Side-chain swaps in a minibinder against a Brevibacillus PrcB family protein

The binder covers an exposed strand of the Brevibacillus protease complex subunit PrcB family protein, along with neighboring strands and loops. This surface offers backbone groups for strand pairing, hydrophobic patches and scattered charges.

Target sequence: MVEMGTLSAEEKAFVNQAKMTTGIHRMGNLYVIARGAVPNPGYGIRIVKQEMSAEQLKVYVQLTSPEPGRMYPQVIAYPYVVGRAELAPYTTIQFIDVKTGKMLFQE

Starting 88-residue minibinder: GEVDDPELDRAVRRFLERRGLGRILSMFPDFNPDEADEAEVSKPERAKGPNRYRVTVTYRDKRGRTRRARLYLDQDSPDRFLLLFVPQ

Folding the sequences together gives this model.
């Protein structure tokens, strides 16, 4: 998981644009996992872990729902997380929903 | 979107061939390795995102059924791809 304060201006601009669209977005070794538009800020996303092998990177992701009984502003939010990894040695990267074990954001 | 680009089609096929389609399909628990030669790869289609493409792979499962999987690829240069593995 990458903190926004460590990103260059170009990387920040990429993240701010990419978060608006559901999916996996890349800029070199930086990747953005965007949940897209959600009805309130109680929806979330986080990277649980990254597993690296000689050919594969697996990124396990948790999608969270609003806490029952908690009040949220009725504004659209764009949950996202940013990750960074040296991707050049890998031929495969997988984004896995940790709850279901299935691939994230199928089209 | 369908891509009418024979050079891209050849590059994608070389990448998948070099990677080993049977090795890729072994990530699917239902894949039948005894029928690996039955697997077929579609022409690439444009996917969401810059330089991202999708191919559909048909393969035989262990019950003898034909299954389909979508594979997404980011093209980093004319002959270099990163496979974003998204099974169906």
């Amino acid at each position: 998981m990458v903190e926004m304060g460590t990103l260059s201006a170009e990387e920040k601009a990429f993240v701010n644009q990419a978060k608006m669209t559901t999916g996996i977005h890349r800029m070199g070794n930086l990747y953005v996992i965007a949940r897209g538009a959600v009805p309130n800020p109680g929806y979330g996303i986080r990277i649980v872990k990254q597993e690296m092998s000689a050919e594969q990177l697996k990124v396990y992701v948790q999608l969270t729902s609003p806490e029952p009984g908690r009040m949220y502003p009725q504004v659209i939010a764009y949950p996202y997380v940013v990750g960074r990894a040296e991707l050049a040695p890998y031929t495969t990267i997988q984004f896995i929903d940790v709850k279901t074990g299935k691939m994230l954001f199928q089209e | 979107g369908e891509v009418d680009d024979p050079e891209l089609d050849r590059a994608v096929r070389r990448f998948l061939e070099r990677r080993g389609l049977g090795r890729i399909l072994s990530m699917f628990p239902d894949f039948n390795p005894d029928e690996a030669d039955e697997a077929e790869v579609s022409k690439p289609e444009r996917a969401k995102g810059p330089n991202r493409y999708r191919v559909t792979v048909t393969y035989r499962d262990k019950r003898g059924r034909t299954r389909r999987a979508r594979l997404y690829l980011d093209q980093d240069s004319p002959d270099r791809f990163l496979l974003l593995f998204v099974p169906q």

All structures and binding effects described here are computed, and none comes from an experiment.

Initially, binder Leu83 and Phe85 pair through their backbones with the target segment from Thr91 to Ile93. Binder Asp74 and Asp76 form salt bridges with target Arg26, and binder Arg19 and Arg23 with target Glu55. Each mutant is made from and compared with the parent, the best design so far, and every swap is in the binder.

Met27Ser/Asp74Leu is predicted to impair binding. In the parent, binder Met27 only grazes target Gln94, while binder Asp74 pairs with target Arg26. Leucine cannot keep that salt bridge, a plausible cost, although the mutant has no reliable pose to inspect.

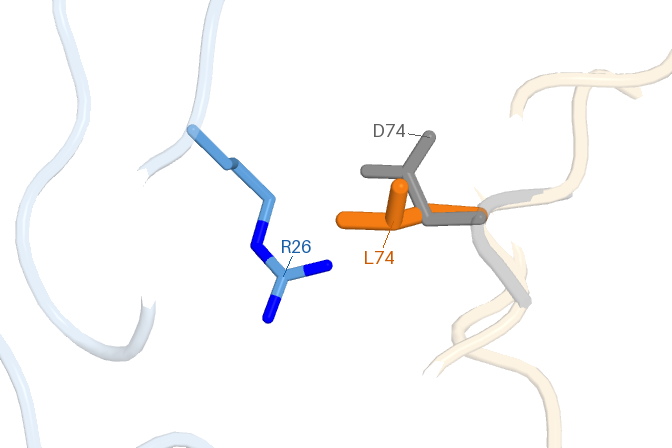
Asp74Leu overlaid on the parent's pose near target Arg26, with the old side chain gray, the new one orange and the target blue. Only one of the repeated predictions is pictured each time, with dashes for its possible hydrogen bonds; a bond that most other predictions lack is treated as absent in the text.

Arg52Ala/Tyr72Glu is expected to hurt. Alanine cannot supply the side-chain hydrogen bond from binder Arg52 to the backbone of target Ile24, whereas binder Tyr72 has no consistent contact to lose. The mutant's placement is uncertain, and either swap could be responsible.

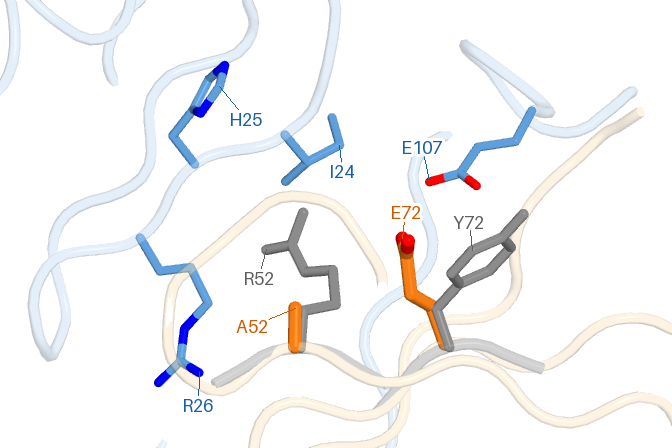
Arg52Ala/Tyr72Glu overlaid on the parent's pose, with target Ile24, His25, Arg26 and Glu107.

Phe15Leu/Asp76Asn is predicted to destabilize the complex. It shrinks the side chain resting on target Thr91 and neutralizes a partner of target Arg26. No dependable pose emerges, so looser packing and weaker attraction are only possible explanations.

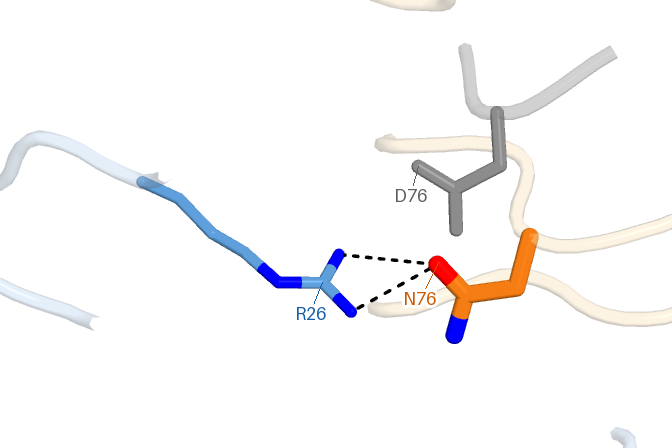
Asp76Asn beside target Arg26.

With Asp74Glu/Asp76Met, binding is predicted to diminish. Both parental aspartates engage target Arg26, and glutamate extends one charge outward while methionine removes the other. The mutant cannot be placed reliably, but the site may prefer short acidic side chains.

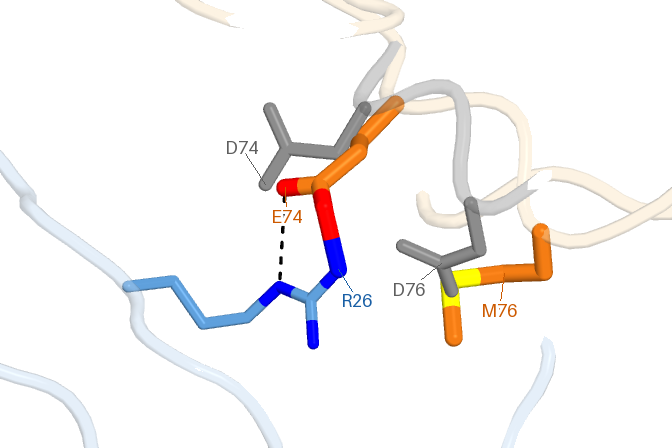
Asp74Glu/Asp76Met beside target Arg26.

Met27Ile/Asp76Asn is expected to hurt, leaving the starting design as the parent. A branched side chain replaces the methionine near target Gln94, and the new contacts are uncertain. Both mutants containing Asp76Asn fare worse, which suggests that its lost charge matters, though neither isolates it.

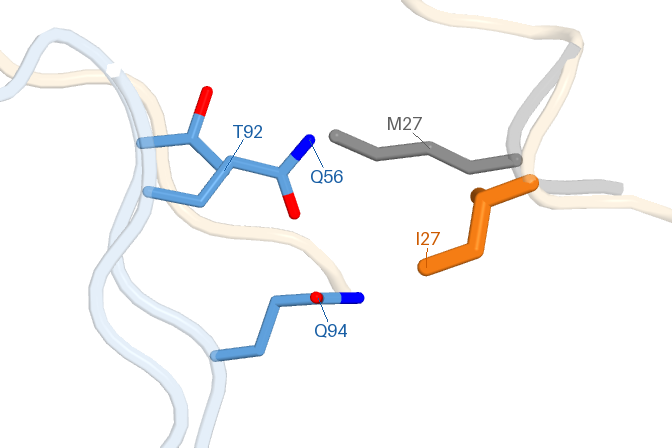
Met27Ile overlaid on the parent's pose near target Gln56, Thr92 and Gln94.

Lys43Arg/Arg80Trp is predicted to stabilize the complex and becomes the parent. Neither original residue contacts the target steadily, nor does the new Arg43, but binder Trp80 makes a backbone hydrogen bond with target Tyr90. The pose shifts: binder Leu82 gives up some packing and pairs with the backbone of target Thr91, while binder Asp79 and Phe81 settle against target Pro89 and Leu87, respectively. Because a backbone bond does not require tryptophan, the benefit may come indirectly from a realigned strand.

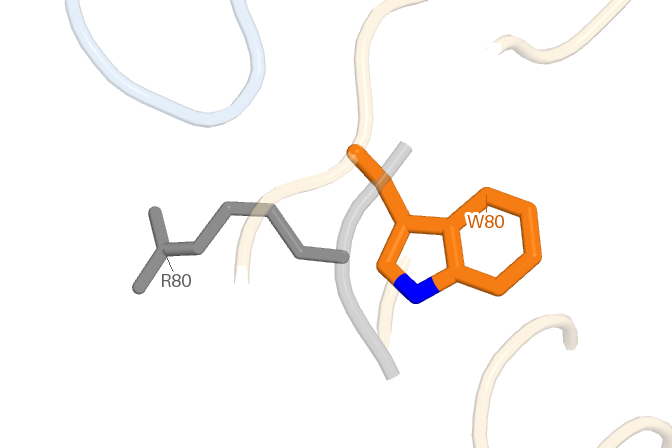
Arg80Trp, with no target residue near enough to draw.

Arg18Asn/Asp76Tyr is predicted to impair binding severely. In the new parent, binder Arg18 lies against target Tyr90 and hydrogen-bonds to it, and binder Asp76 still pairs with target Arg26. Asparagine may be too short for the first role and tyrosine lacks the charge for the second, though no trustworthy pose confirms this.

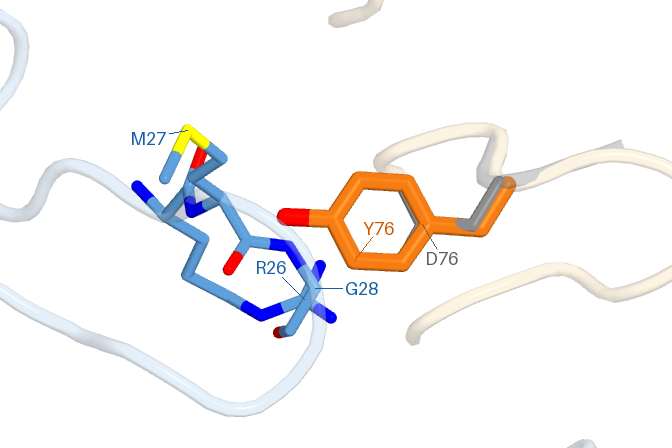
Asp76Tyr overlaid on the parent's pose near the target's Arg26, Met27 and Gly28.

For Met27Leu/Tyr72Lys, the prediction is a greatly destabilized complex. Binder Met27 now rests on target Thr92 in the parent, and binder Tyr72 packs and hydrogen-bonds with target Glu107. Lysine could in principle pair with that glutamate, but the mutant finds no convincing pose, so opposite charge alone seems insufficient.

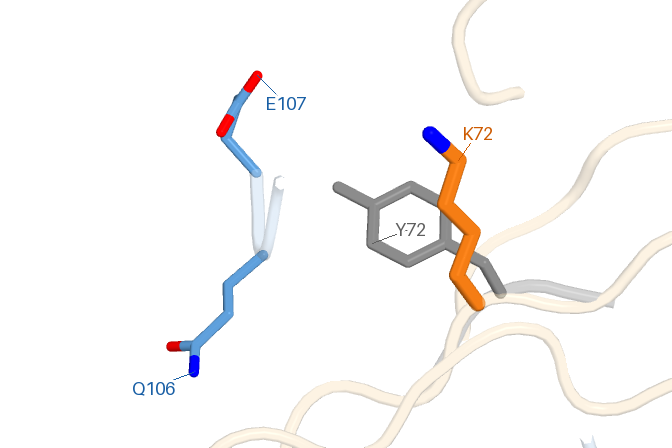
Tyr72Lys near target Gln106 and Glu107.

Asp74Glu/Trp80Asn is expected to hurt considerably. It lengthens a partner of target Arg26 and replaces the residue paired with target Tyr90. Asparagine favors strands less than tryptophan does and might loosen that pairing, but the mutant's geometry is unresolved.

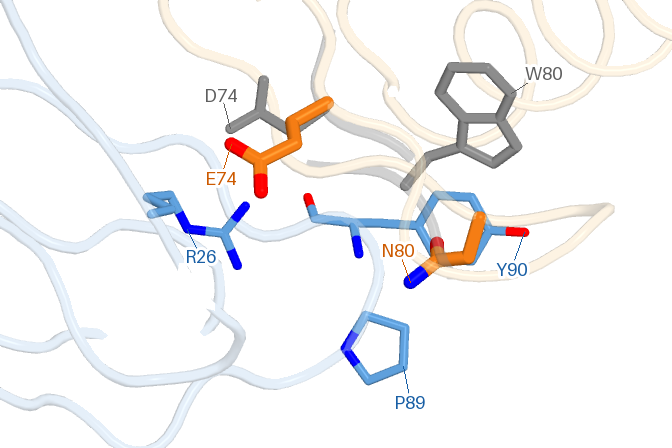
Asp74Glu/Trp80Asn overlaid on the parent's pose, with target Arg26, Pro89 and Tyr90.

Phe15Leu/Asp74Leu is predicted to diminish binding sharply. The swaps remove an aromatic ring lying against target Tyr90 and a carboxylate paired with target Arg26. Either loss could explain why no reliable pose remains.

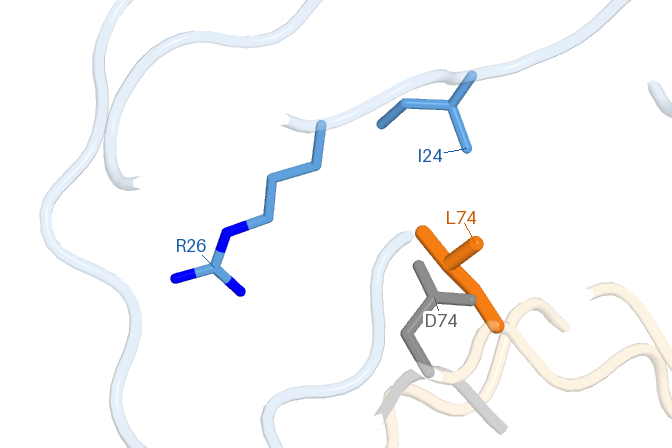
Asp74Leu near target Ile24 and Arg26.

Tyr72Met/Leu84Tyr is predicted to destabilize the complex strongly. Binder Leu84 pairs with the backbone of target Ile93 and fits among target Thr92, Gln94 and Met103, where tyrosine may be too bulky. Methionine also lacks the hydroxyl that binder Tyr72 offers target Glu107. The mutant's own contacts cannot be established.

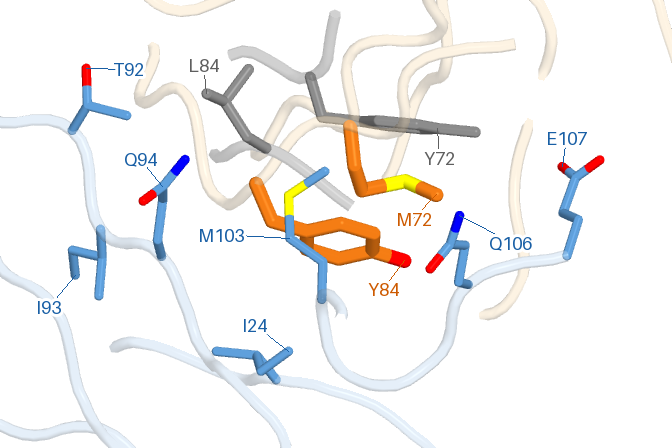
Tyr72Met/Leu84Tyr amid target residues including Thr92, Gln94, Met103 and Glu107.

Arg19His/Val86Glu is expected to help, and both swaps are carried forward. Binder His19 hydrogen-bonds to the backbone of target Tyr90, replacing arginine's links to target Glu55 and Thr92. Binder Glu86 loses valine's backbone pairing with target Leu104, but stays against target Met103, bonds to its backbone and reaches target Lys102, whose charge may suit an acid. Binder Phe28 also gains contact with target Met103. The contributions of the two swaps cannot be separated.

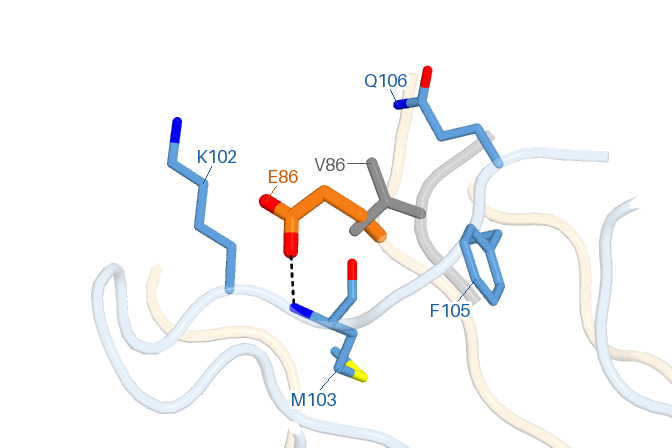
Val86Glu with target Lys102, Met103, Phe105 and Gln106.

His19Lys/Leu73Phe is predicted to boost binding substantially and becomes the parent. Binder Lys19 keeps the bond to the backbone of target Tyr90, lies against that residue, and adds a salt bridge and a hydrogen bond to the backbone of target Glu55. A flexible, positive side chain seems well suited to linking these target loops. Binder residue 73 has no steady target contact before or after, though phenylalanine could act within the fold. Elsewhere, binder Arg70 meets target Glu107.

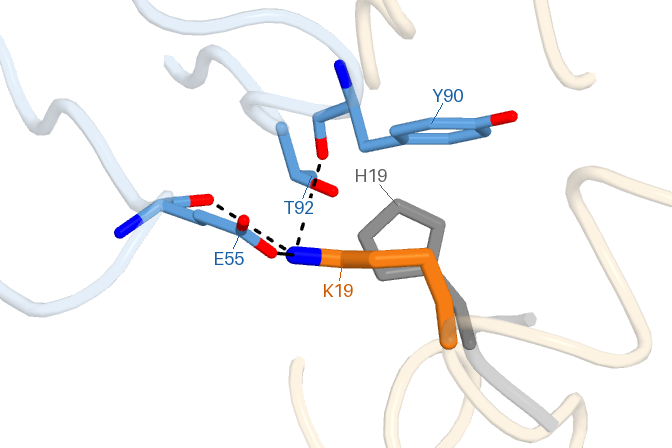
His19Lys with target Glu55, Tyr90 and Thr92.

Phe85Arg/Glu86Ile is expected to hurt badly. Binder residue 85 leaves the hydrophobic target residues Ile24 and Phe105 for Gln106 and Glu107. Binder Ile86 still touches target Met103 but loses the hydrogen bond to it, along with the contacts to target Lys102 and Gln106. Either set of losses could contribute.

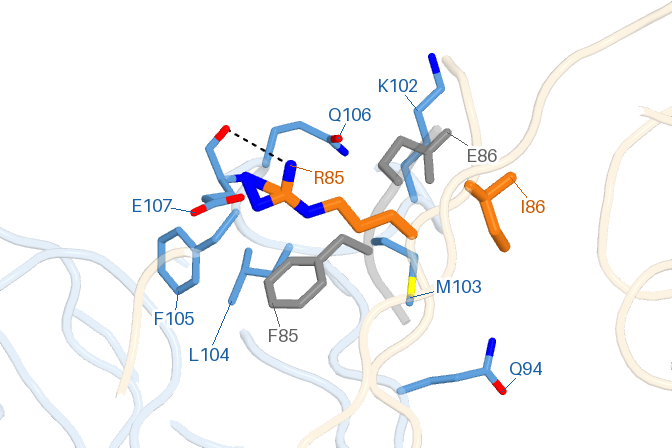
Phe85Arg/Glu86Ile beside target Gln94 and the stretch from Lys102 to Glu107.

Ser77Gly is predicted to improve binding and is retained. Neither serine nor glycine contacts the target steadily, so direct contacts do not explain the gain. Glycine may ease the turn between binder strands. Farther away, binder Glu86 gains backbone pairing with target Leu104, and binder Tyr72 and Phe85 meet target Gln106, while some packing against target Tyr90 and Glu107 is lost.

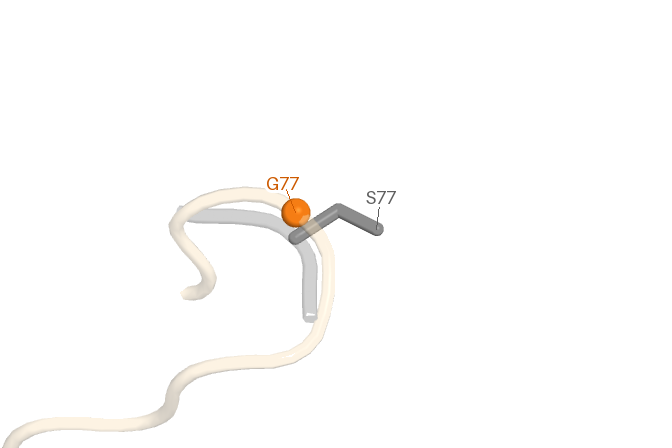
Ser77Gly, with no target residue close enough to show.

With Asp76Val/Pro87Val, a large drop in binding is predicted. Binder Val76 merely brushes target Arg26 and Gly28, where aspartate makes a salt bridge. Binder residue 87 is peripheral either way, so the lost charge is the likelier cause, consistent with the earlier mutants at position 76.

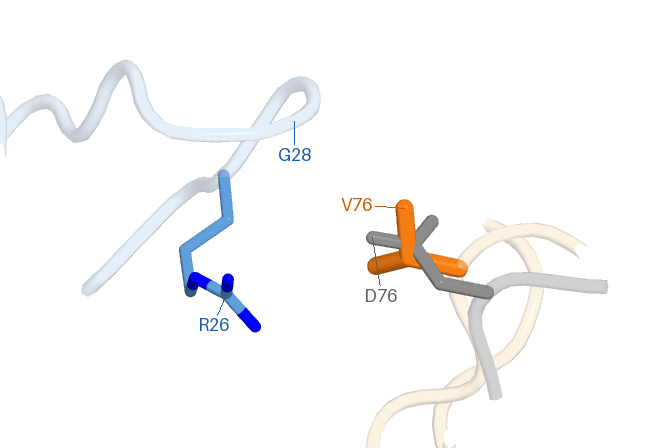
Asp76Val near target Arg26 and Gly28.

Met27Ser/Phe85Arg is predicted to leave binding essentially unchanged and is not adopted. Binder Ser27 loses methionine's packing against target Thr92, and binder Arg85 trades phenylalanine's packing for a hydrogen bond to the backbone of target Phe105. New contacts from binder Leu83 to target Phe95 and binder Leu84 to target Met103 may compensate. This tolerance points toward Glu86Ile as the costlier half of Phe85Arg/Glu86Ile, although the backgrounds differ.

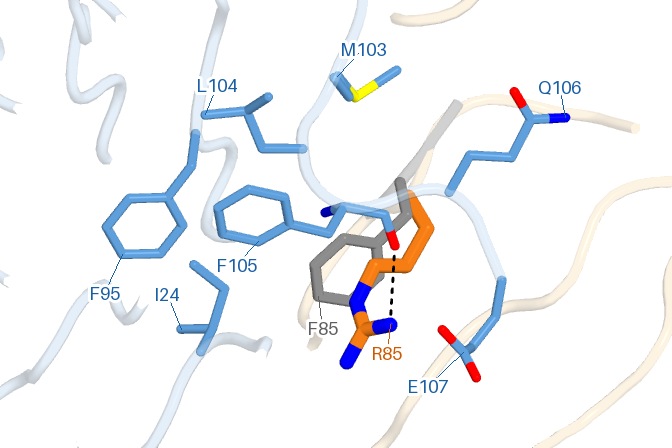
Phe85Arg with target Ile24, Phe95 and the stretch from Met103 to Glu107.

Leu82Ile is predicted to destabilize the complex markedly. Both residues pair with the backbone of target Thr91 and Ile93 and rest on Thr92, so local contacts do not account for the result. Branching next to the backbone may subtly displace the strand: binder Glu86 loses its pairing with target Leu104, and binder Tyr72 and Phe85 lose their packing against target Gln106.

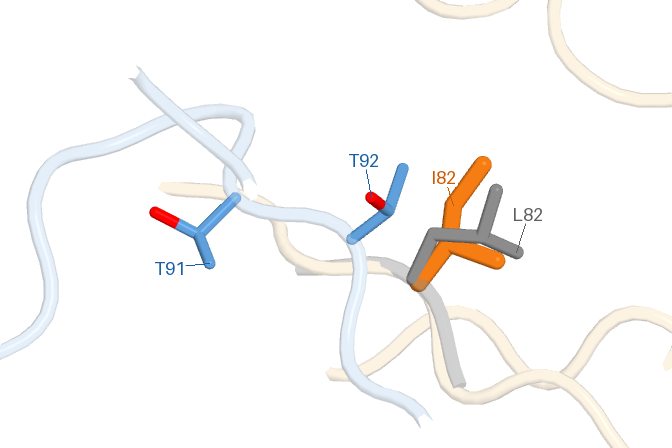
Leu82Ile beside target Thr91 and Thr92.

The best design carries Arg19Lys/Lys43Arg/Leu73Phe/Ser77Gly/Arg80Trp/Val86Glu relative to the start. It is predicted to bind far better, with a confidently modelled interface.

Final sequence: GEVDDPELDRAVRRFLERKGLGRILSMFPDFNPDEADEAEVSRPERAKGPNRYRVTVTYRDKRGRTRRARLYFDQDGPDWFLLLFEPQ

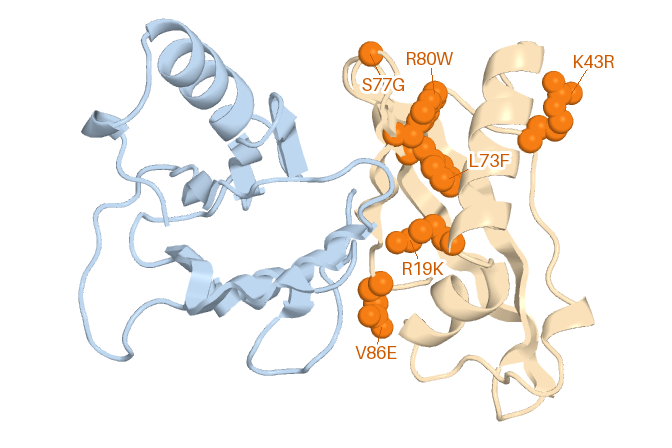
The final complex, with the target pale blue, the binder pale orange and side chains that differ from the start as orange spheres.

For this target, the predictions favor a binder strand whose positions 80, 82 and 84 pair with the target backbone from Tyr90 to Ile93. The favored strand has tryptophan at 80, phenylalanine at 81 and leucines from 82 to 84. Short acidic side chains at binder positions 74 and 76 meet target Arg26, a lysine at 19 links target Glu55 and Tyr90, and a glutamate at 86 lies along target Lys102 to Phe105. Binder Phe15 and Arg18 cover target Tyr90, binder Tyr72 rests on target Gln106, and glycine suits the binder loop at 77.

The predictions argue against neutralizing either aspartate, lengthening binder Asp74, putting isoleucine at 82 and, more tentatively, placing a bulky ring at 84 or a hydrophobic residue at 86. Binder positions 27 and 85 appear more tolerant in the final background. Only Ser77Gly and Leu82Ile are tested alone, so the other preferences are inferred from paired swaps and modelled contacts.